User: The target is a bacterial DUF6974 domain-containing protein.

Target sequence: MPKPENLLMSYIVCDMLSKSDQTVAHDAWVYIIEEMSDRFKSAGATRQTVSQIWNREGTFKLGFMWEYKDEKAFVQCQSLFREAEVEFQKRTGIAWKITPTRGIVLTDMRF

Starting minibinder: SRSAEEGVELIRENPFLRRLFREMRPDIEEVIASGEAERSPSFAYSREEVEIAEALFEEMGDEELAE

Predicted structure:
Amino acid sequence: MPKPENLLMSYIVCDMLSKSDQTVAHDAWVYIIEEMSDRFKSAGATRQTVSQIWNREGTFKLGFMWEYKDEKAFVQCQSLFREAEVEFQKRTGIAWKITPTRGIVLTDMRF
Amino acid sequence: SRSAEEGVELIRENPFLRRLFREMRPDIEEVIASGEAERSPSFAYSREEVEIAEALFEEMGDEELAE
């Protein structure tokens, strides 16, 4: 079994009320995280992807995948997320429903 | 709550999760002291995760979490 380089992940789905909110939320979040990128890297976050979830008719959802080197990195990122969310609210005012899930990486396969 | 008790049992039985929550403990305690534990679910710790952590820390000290 391939051993993971990154031990923890978050899988987060955010629900919004409109396509316009979805676009604004994506753009604002990416901007904020890019501005904070050195701090996230120093804390031990290793990757984020942001996906438009398209196969759920009648919904406007963004999917977020975060990878962390280990449990210390996950903990060190918590204050950074709190700061990013405050800034997101200030810039957009978008009400979104955040559904976070966490995973321990058991297998990491690259093709 | 019942959900928190189920979460504690899962963590108690998993050495990696015990280590994770031990690592989380100082940060969780600060979140509680600051009043931030009252916020809605977020990219950071969710309210549910904080509730599970509180219940766990009442039952297990740092030494038990490290085992």

All structures and binding outcomes here are computed predictions, not measurements.

The first round mutates the binder's Leu20, which rests against target Leu8, Glu71 and Phe74. What does Leu20Glu do?

Model: It causes a large predicted loss, and the binder can no longer be placed reliably. A carboxylate probably suits neither the hydrophobic patch nor the negative charge of target Glu71. The starting design remains the incumbent.

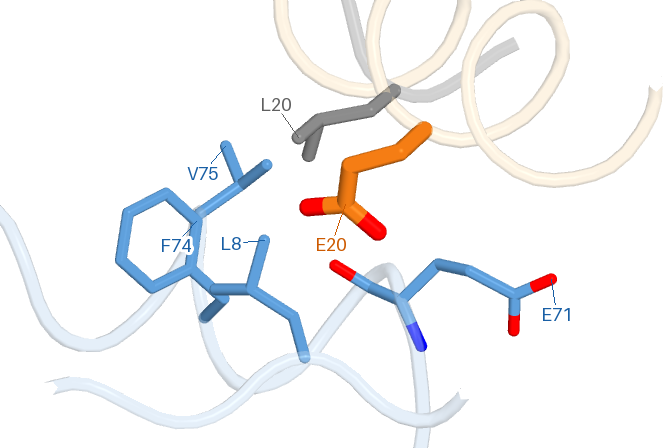
Leu20Glu, with the old side chain gray, the new one orange, and target Leu8, Glu71, Phe74 and Val75 blue. Only one of the repeated predictions is pictured each time, with dashes for its possible hydrogen bonds; the text goes by what most predictions agree on, which may be fewer bonds.

User: What about Asn14Tyr/Phe16Ile/Leu17Val/Tyr45Gly? Asn14 grazes target Ile104, Leu17 touches it, and Phe16 covers it along with Leu7 and Leu8. Tyr45 meets target Phe74 and Gln78.

Model: Predicted affinity is far lower, with no dependable pose, so the incumbent stays. Trimming hydrophobic side chains and removing a loop ring may weaken both contact areas, though no single mutation can be blamed.

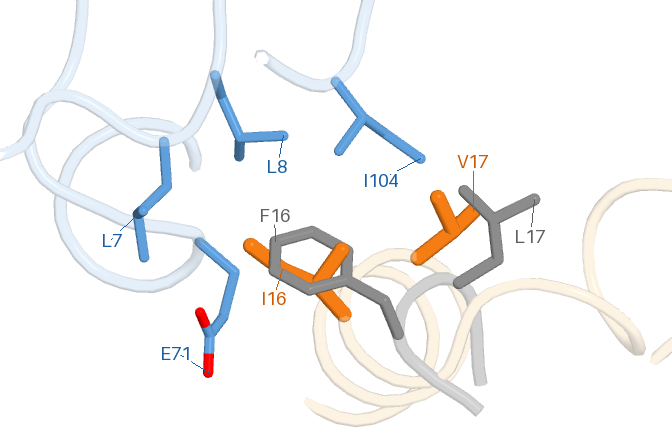
Phe16Ile/Leu17Val beside target Leu7, Leu8, Glu71 and Ile104.

User: Next is Ala44Gly/Glu54Gln/Phe57Tyr/Glu63Ala. Only the loop residue Ala44 has steady contacts, backbone hydrogen bonds to target Glu85 and Arg102.

Model: Predicted affinity is about the same, and the incumbent is kept. Gly44 retains only the bond to target Arg102, and binder Glu36 loses its salt bridge to target Arg82. Those lost links seem dispensable in this combination.

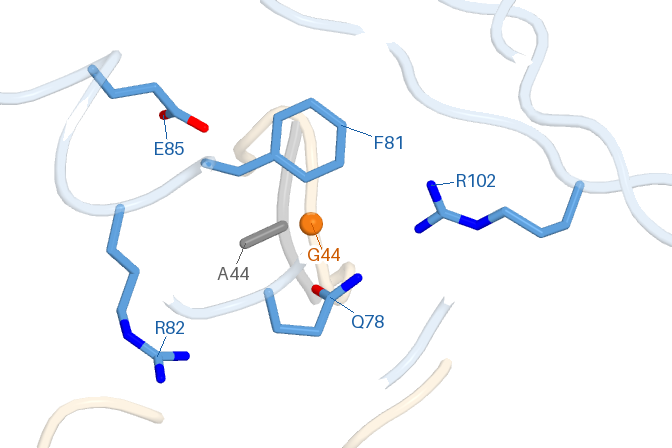
Ala44Gly near target Gln78, Arg82, Glu85 and Arg102.

User: And Phe16Leu/Ile32Val/Ala44Trp/Glu59Arg? Phe16 lies on target Leu7, Leu8 and Ile104, Ala44 has its backbone bonds, and the others have no lasting contact.

Model: This is a predicted gain and becomes the incumbent. Leu16 covers the same patch. Trp44 keeps the bond to target Arg102 and lies against Gln78 and Arg82, while binder Asp27 loses its salt bridge to target Arg82 and binder Tyr45 leaves target Phe74. The broad indole plausibly buries surface that alanine cannot reach, but this round does not isolate it.

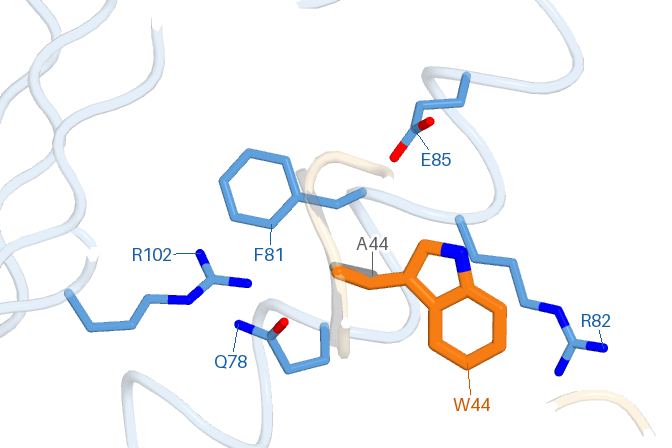
Ala44Trp beside target Gln78, Phe81, Arg82 and Arg102.

User: How does Leu16Tyr/Glu23Lys/Met24Ile/Asp27Gln fare? Along the second helix, Leu16 touches target Leu7, Leu8 and Ile104, and Glu23 touches target Glu71, Lys72 and Val75. Met24 meets that valine, and Asp27 brushes it.

Model: It is predicted to diminish binding sharply and is dropped. Tyr16 only skims the target, Lys23 retains just target Glu71, and Ile24 shifts to target Phe74. Gln27 hydrogen-bonds to target Ser79 and the Val75 backbone, but the new bonds apparently cannot offset the looser packing.

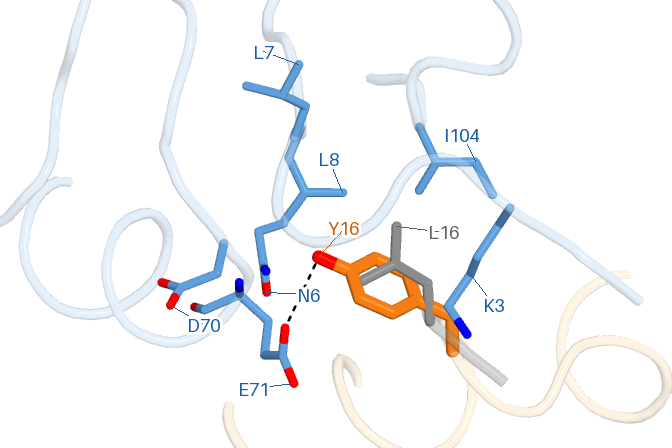
Leu16Tyr near target Lys3, Leu7, Leu8 and Ile104.

User: Glu9Ala/Glu54Gln/Leu56Val/Glu67Arg changes residues with no steady target contact. What happens?

Model: Predicted affinity increases, making this the incumbent. The new residues also stay off the target, so contacts do not explain the gain. Reducing the binder's negative charge might contribute.

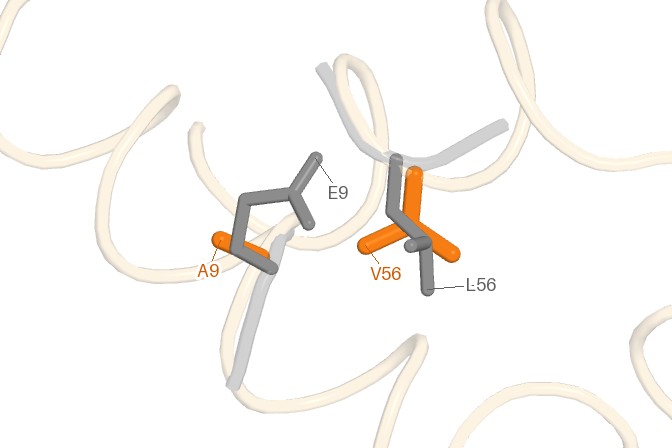
Glu9Ala/Leu56Val, with no target residue close enough to draw.

User: Now comes Leu16Ile/Leu20Lys/Glu23Met/Arg39Gln. In this incumbent, Leu16 meets target Leu7, Glu71 and Ile104, Leu20 and Glu23 have their original partners, and Arg39 has none.

Model: By the model, this variant is less likely to bind, and it is set aside. Ile16 makes only glancing contacts, Lys20 loses target Leu8, and binder Met24 leaves target Val75, although Met23 keeps the glutamate's partners. A charge at 20 and a beta-branched residue at 16 may both fit the hydrophobic patch poorly.

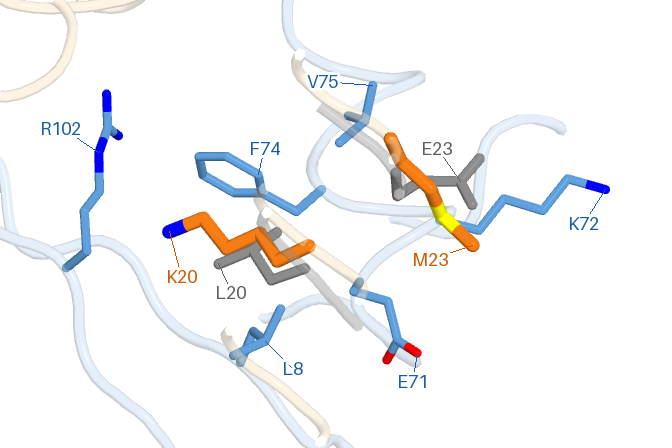
Leu20Lys/Glu23Met beside target Leu8, Glu71, Lys72, Phe74 and Val75.

User: What of Val50Ile, at a third-helix position without stable target contact?

Model: Predicted affinity is essentially unchanged, so Val50 stays. Isoleucine does not engage the target either, which probably explains it.

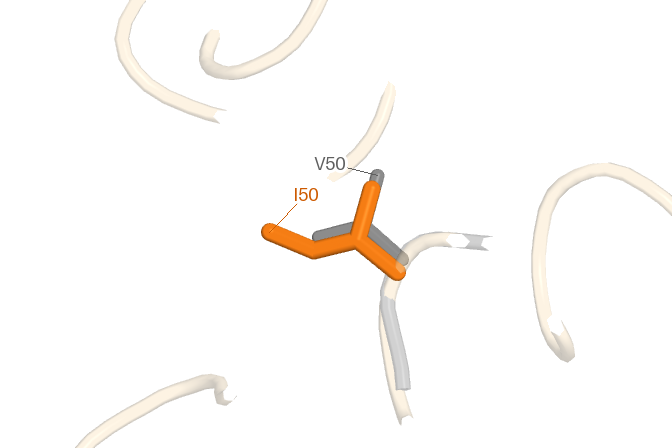
Val50Ile, with no target residue near enough to show.

User: Consider Leu16Phe/Val31Leu/Trp44Gly/Tyr45Phe. Leu16 sits on target Leu7, Glu71 and Ile104, and Val31 has no steady partner. Trp44 and Tyr45 share target Gln78, with the tryptophan also covering target Arg82.

Model: The predicted loss is large, and the incumbent holds. Phe16 adds target Leu8, Leu31 reaches target Arg82, and Phe45 adds target Phe74, but Gly44 keeps only its backbone bond. Losing the indole and loosening the loop may outweigh the additions, and Phe16 may itself be a cost.

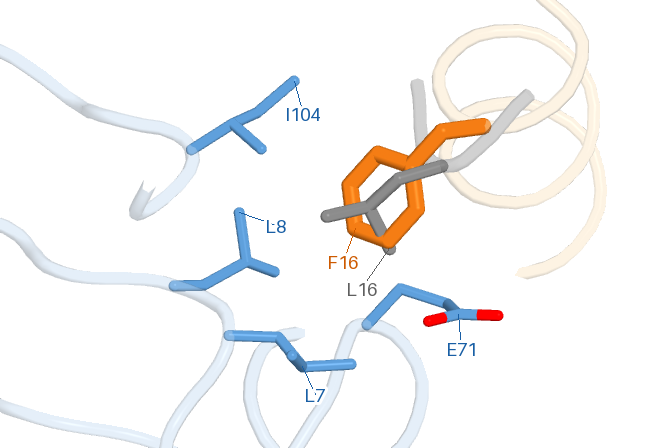
Leu16Phe among target Leu7, Leu8, Glu71 and Ile104.

User: And Glu36Asp/Pro41Lys/Tyr45Leu/Glu49Ser? Glu36 and Glu49 form salt bridges with target Arg82 and Arg102, respectively. Pro41 grazes target Ile98 and Pro100, and Tyr45 leans on target Gln78.

Model: Predicted affinity decreases steeply, so none is kept. No reliable pose emerges. Altering both acids, a stiffening proline and an aromatic ring together could unsettle the binding loop.

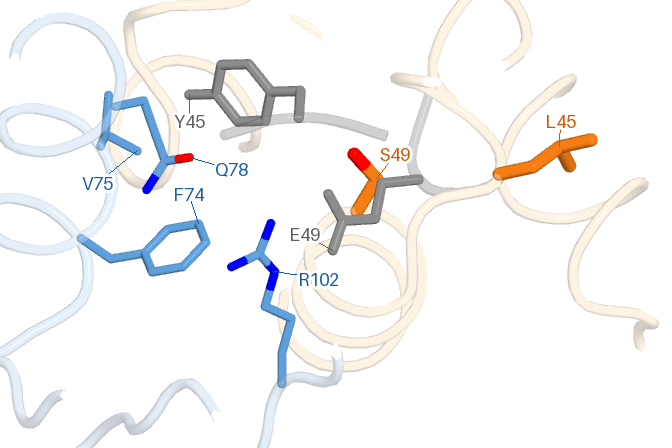
Tyr45Leu/Glu49Ser laid onto the earlier design's pose, near target Phe74, Gln78 and Arg102.

User: What does Leu16Phe do alone, replacing the leucine against target Leu7, Glu71 and Ile104?

Model: Predicted affinity is lower, and Leu16 stays. Phenylalanine keeps those partners and adds target Leu8, while binder Glu49 loses its packing against target Arg102. The ring may be bulky enough to shift the binder, so touching more residues need not mean a better fit.

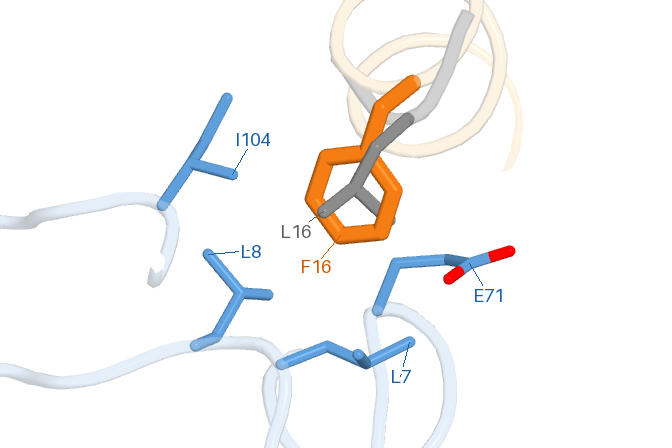
Leu16Phe beside target Leu7, Leu8, Glu71 and Ile104.

User: How about Ile11Val? Ile11 is in the first helix, without steady target contact.

Model: It is predicted to boost binding and joins the incumbent. Val11 has no steady contact either, leaving the gain unexplained by the interface. A smaller side chain might change how the binder's helices settle together.

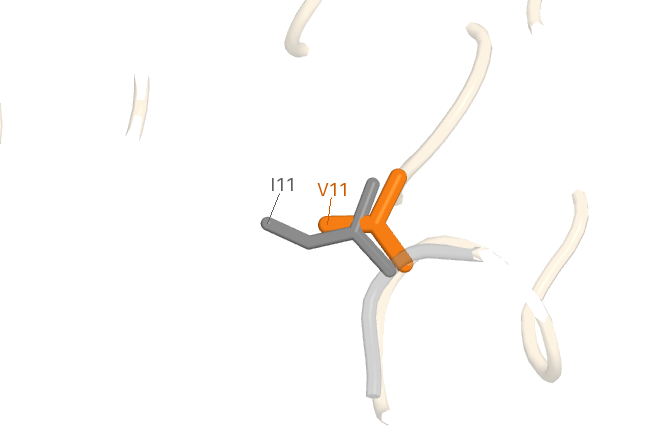
Ile11Val, with no target residue within drawing range.

User: And Glu30Ala, at a second-helix position with no consistent target partner?

Model: There is little predicted change, so Glu30 remains. Alanine also stays clear of the target, suggesting that this charge matters little.

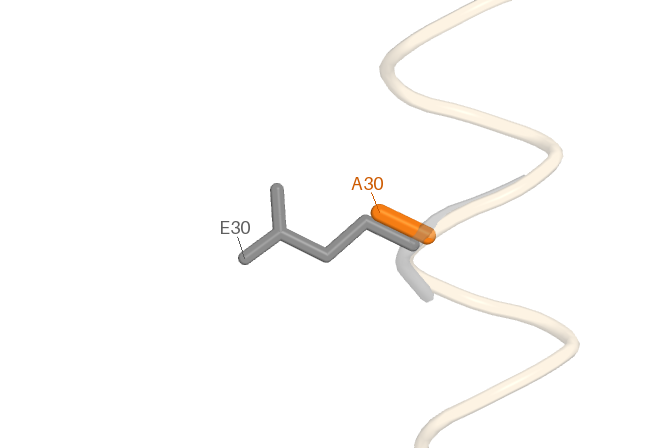
Glu30Ala, with no target residue close enough to appear.

User: Binder Arg19 lies against target Glu71 and forms a salt bridge with it. What follows from Arg19Tyr?

Model: The model makes this variant far less likely to bind and finds no convincing pose. Tyrosine cannot supply the positive charge, which probably helps position the helix. Arg19 is retained.

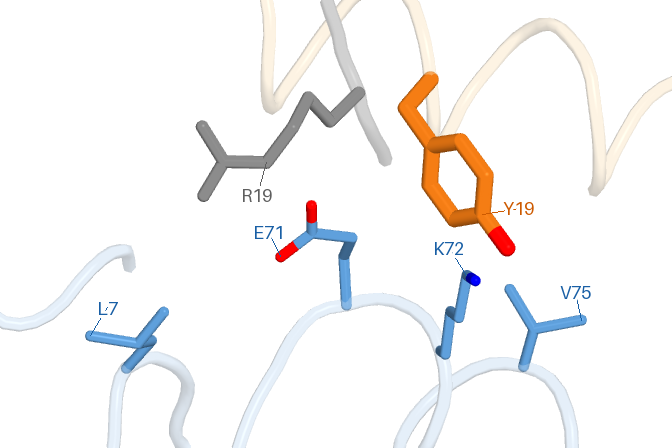
Arg19Tyr near target Leu7, Glu71, Lys72 and Val75.

User: Next is Val32Ile/Trp44Ala/Val56Leu/Arg67Glu. Only Trp44 engages the target, now covering its Gln78, Phe81 and Arg82 and bonding to Arg102.

Model: A large predicted loss leaves the incumbent in place. Ala44 keeps the backbone bond and touches target Gln78, but not Phe81 or Arg82. Lost indole packing is a likely contributor, though the other mutations may matter too.

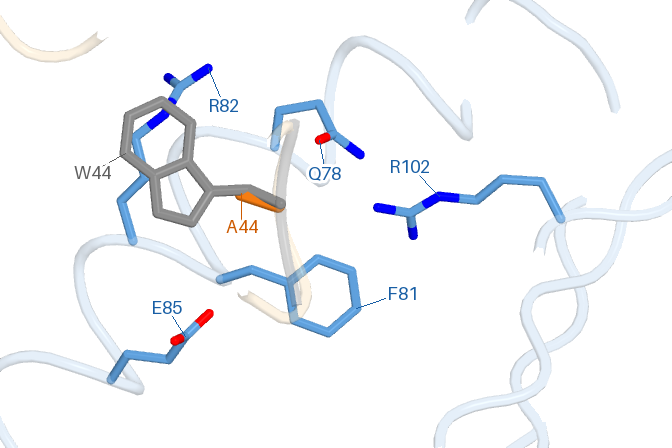
Trp44Ala beside target Gln78, Phe81, Arg82 and Arg102.

User: What about Ser3Ala/Leu16Phe/Glu38Ser/Trp44Ala? Leu16 now touches target Leu7, Leu8 and Ile104, Trp44 sits as before, and the others lack steady contacts.

Model: Predicted affinity decreases, and the incumbent stands. Phe16 keeps the leucine's partners. Ala44 again loses target Phe81 and Arg82, though its backbone gains a bond to target Glu85. This fits a preference for Leu16 and Trp44 without separating their effects.

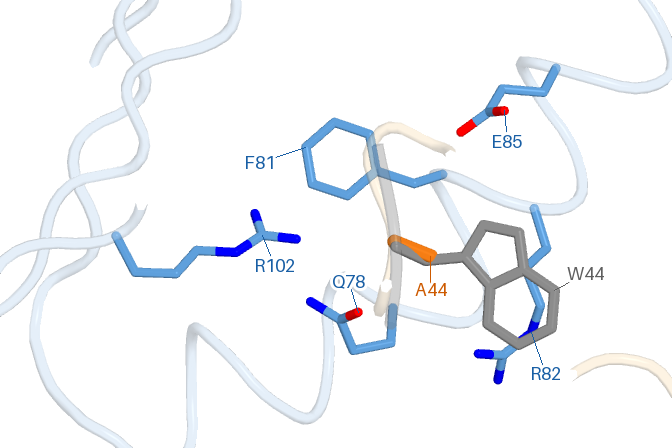
Trp44Ala near target Gln78, Phe81, Arg82, Glu85 and Arg102.

User: Which design is best overall?

Model: It is the incumbent from the Ile11Val round, whose predicted affinity is far higher than the starting design's. It carries Glu9Ala/Ile11Val/Phe16Leu/Ile32Val/Ala44Trp/Glu54Gln/Leu56Val/Glu59Arg/Glu67Arg.

Final sequence: SRSAEEGVALVRENPLLRRLFREMRPDIEEVVASGEAERSPSFWYSREEVEIAQAVFERMGDEELAR

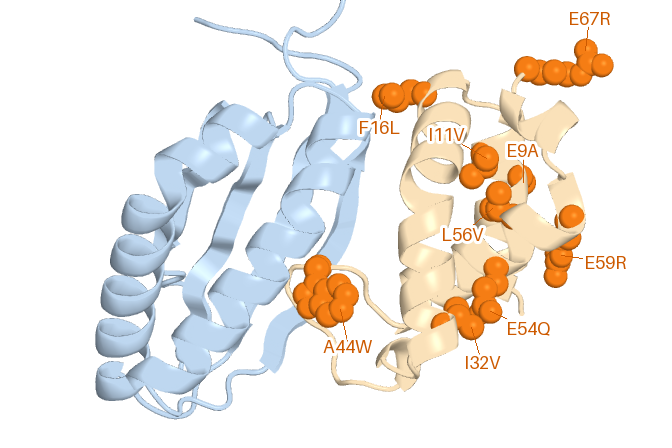
The final complex, with the target pale blue, the binder pale orange and side chains that differ from the start as orange spheres.

User: What does this target want from a binder?

Model: The predictions favor a helix and a loop working together. On the binder's second helix, Leu16, Leu17, Leu20 and Met24 cover target Leu7, Leu8, Ile104, Phe74 and Val75. Beside them, binder Arg19 pairs with target Glu71, and binder Glu23 lies across target Glu71, Lys72 and Val75. Single mutations support leucine over phenylalanine at 16, arginine over tyrosine at 19, and leucine over glutamate at 20.

In the loop, the predictions favor aromatic side chains. Binder Phe43, which is never mutated, fills a target pocket that includes Trp29, Phe64, Phe81 and Trp96. Binder Trp44 covers target Gln78, Phe81 and Arg82, and binder Tyr45 also meets that glutamine. On either side, binder Glu36 and Glu49 pair with target Arg82 and Arg102. Evidence for 36, 44, 45 and 49 comes only from combined mutations.

The predictions argue against charge at 20, losing the positive charge at 19, a ring at 16, and small or aliphatic replacements at 44 and 45. Positions away from the interface can also raise predicted affinity, for reasons the contacts do not reveal.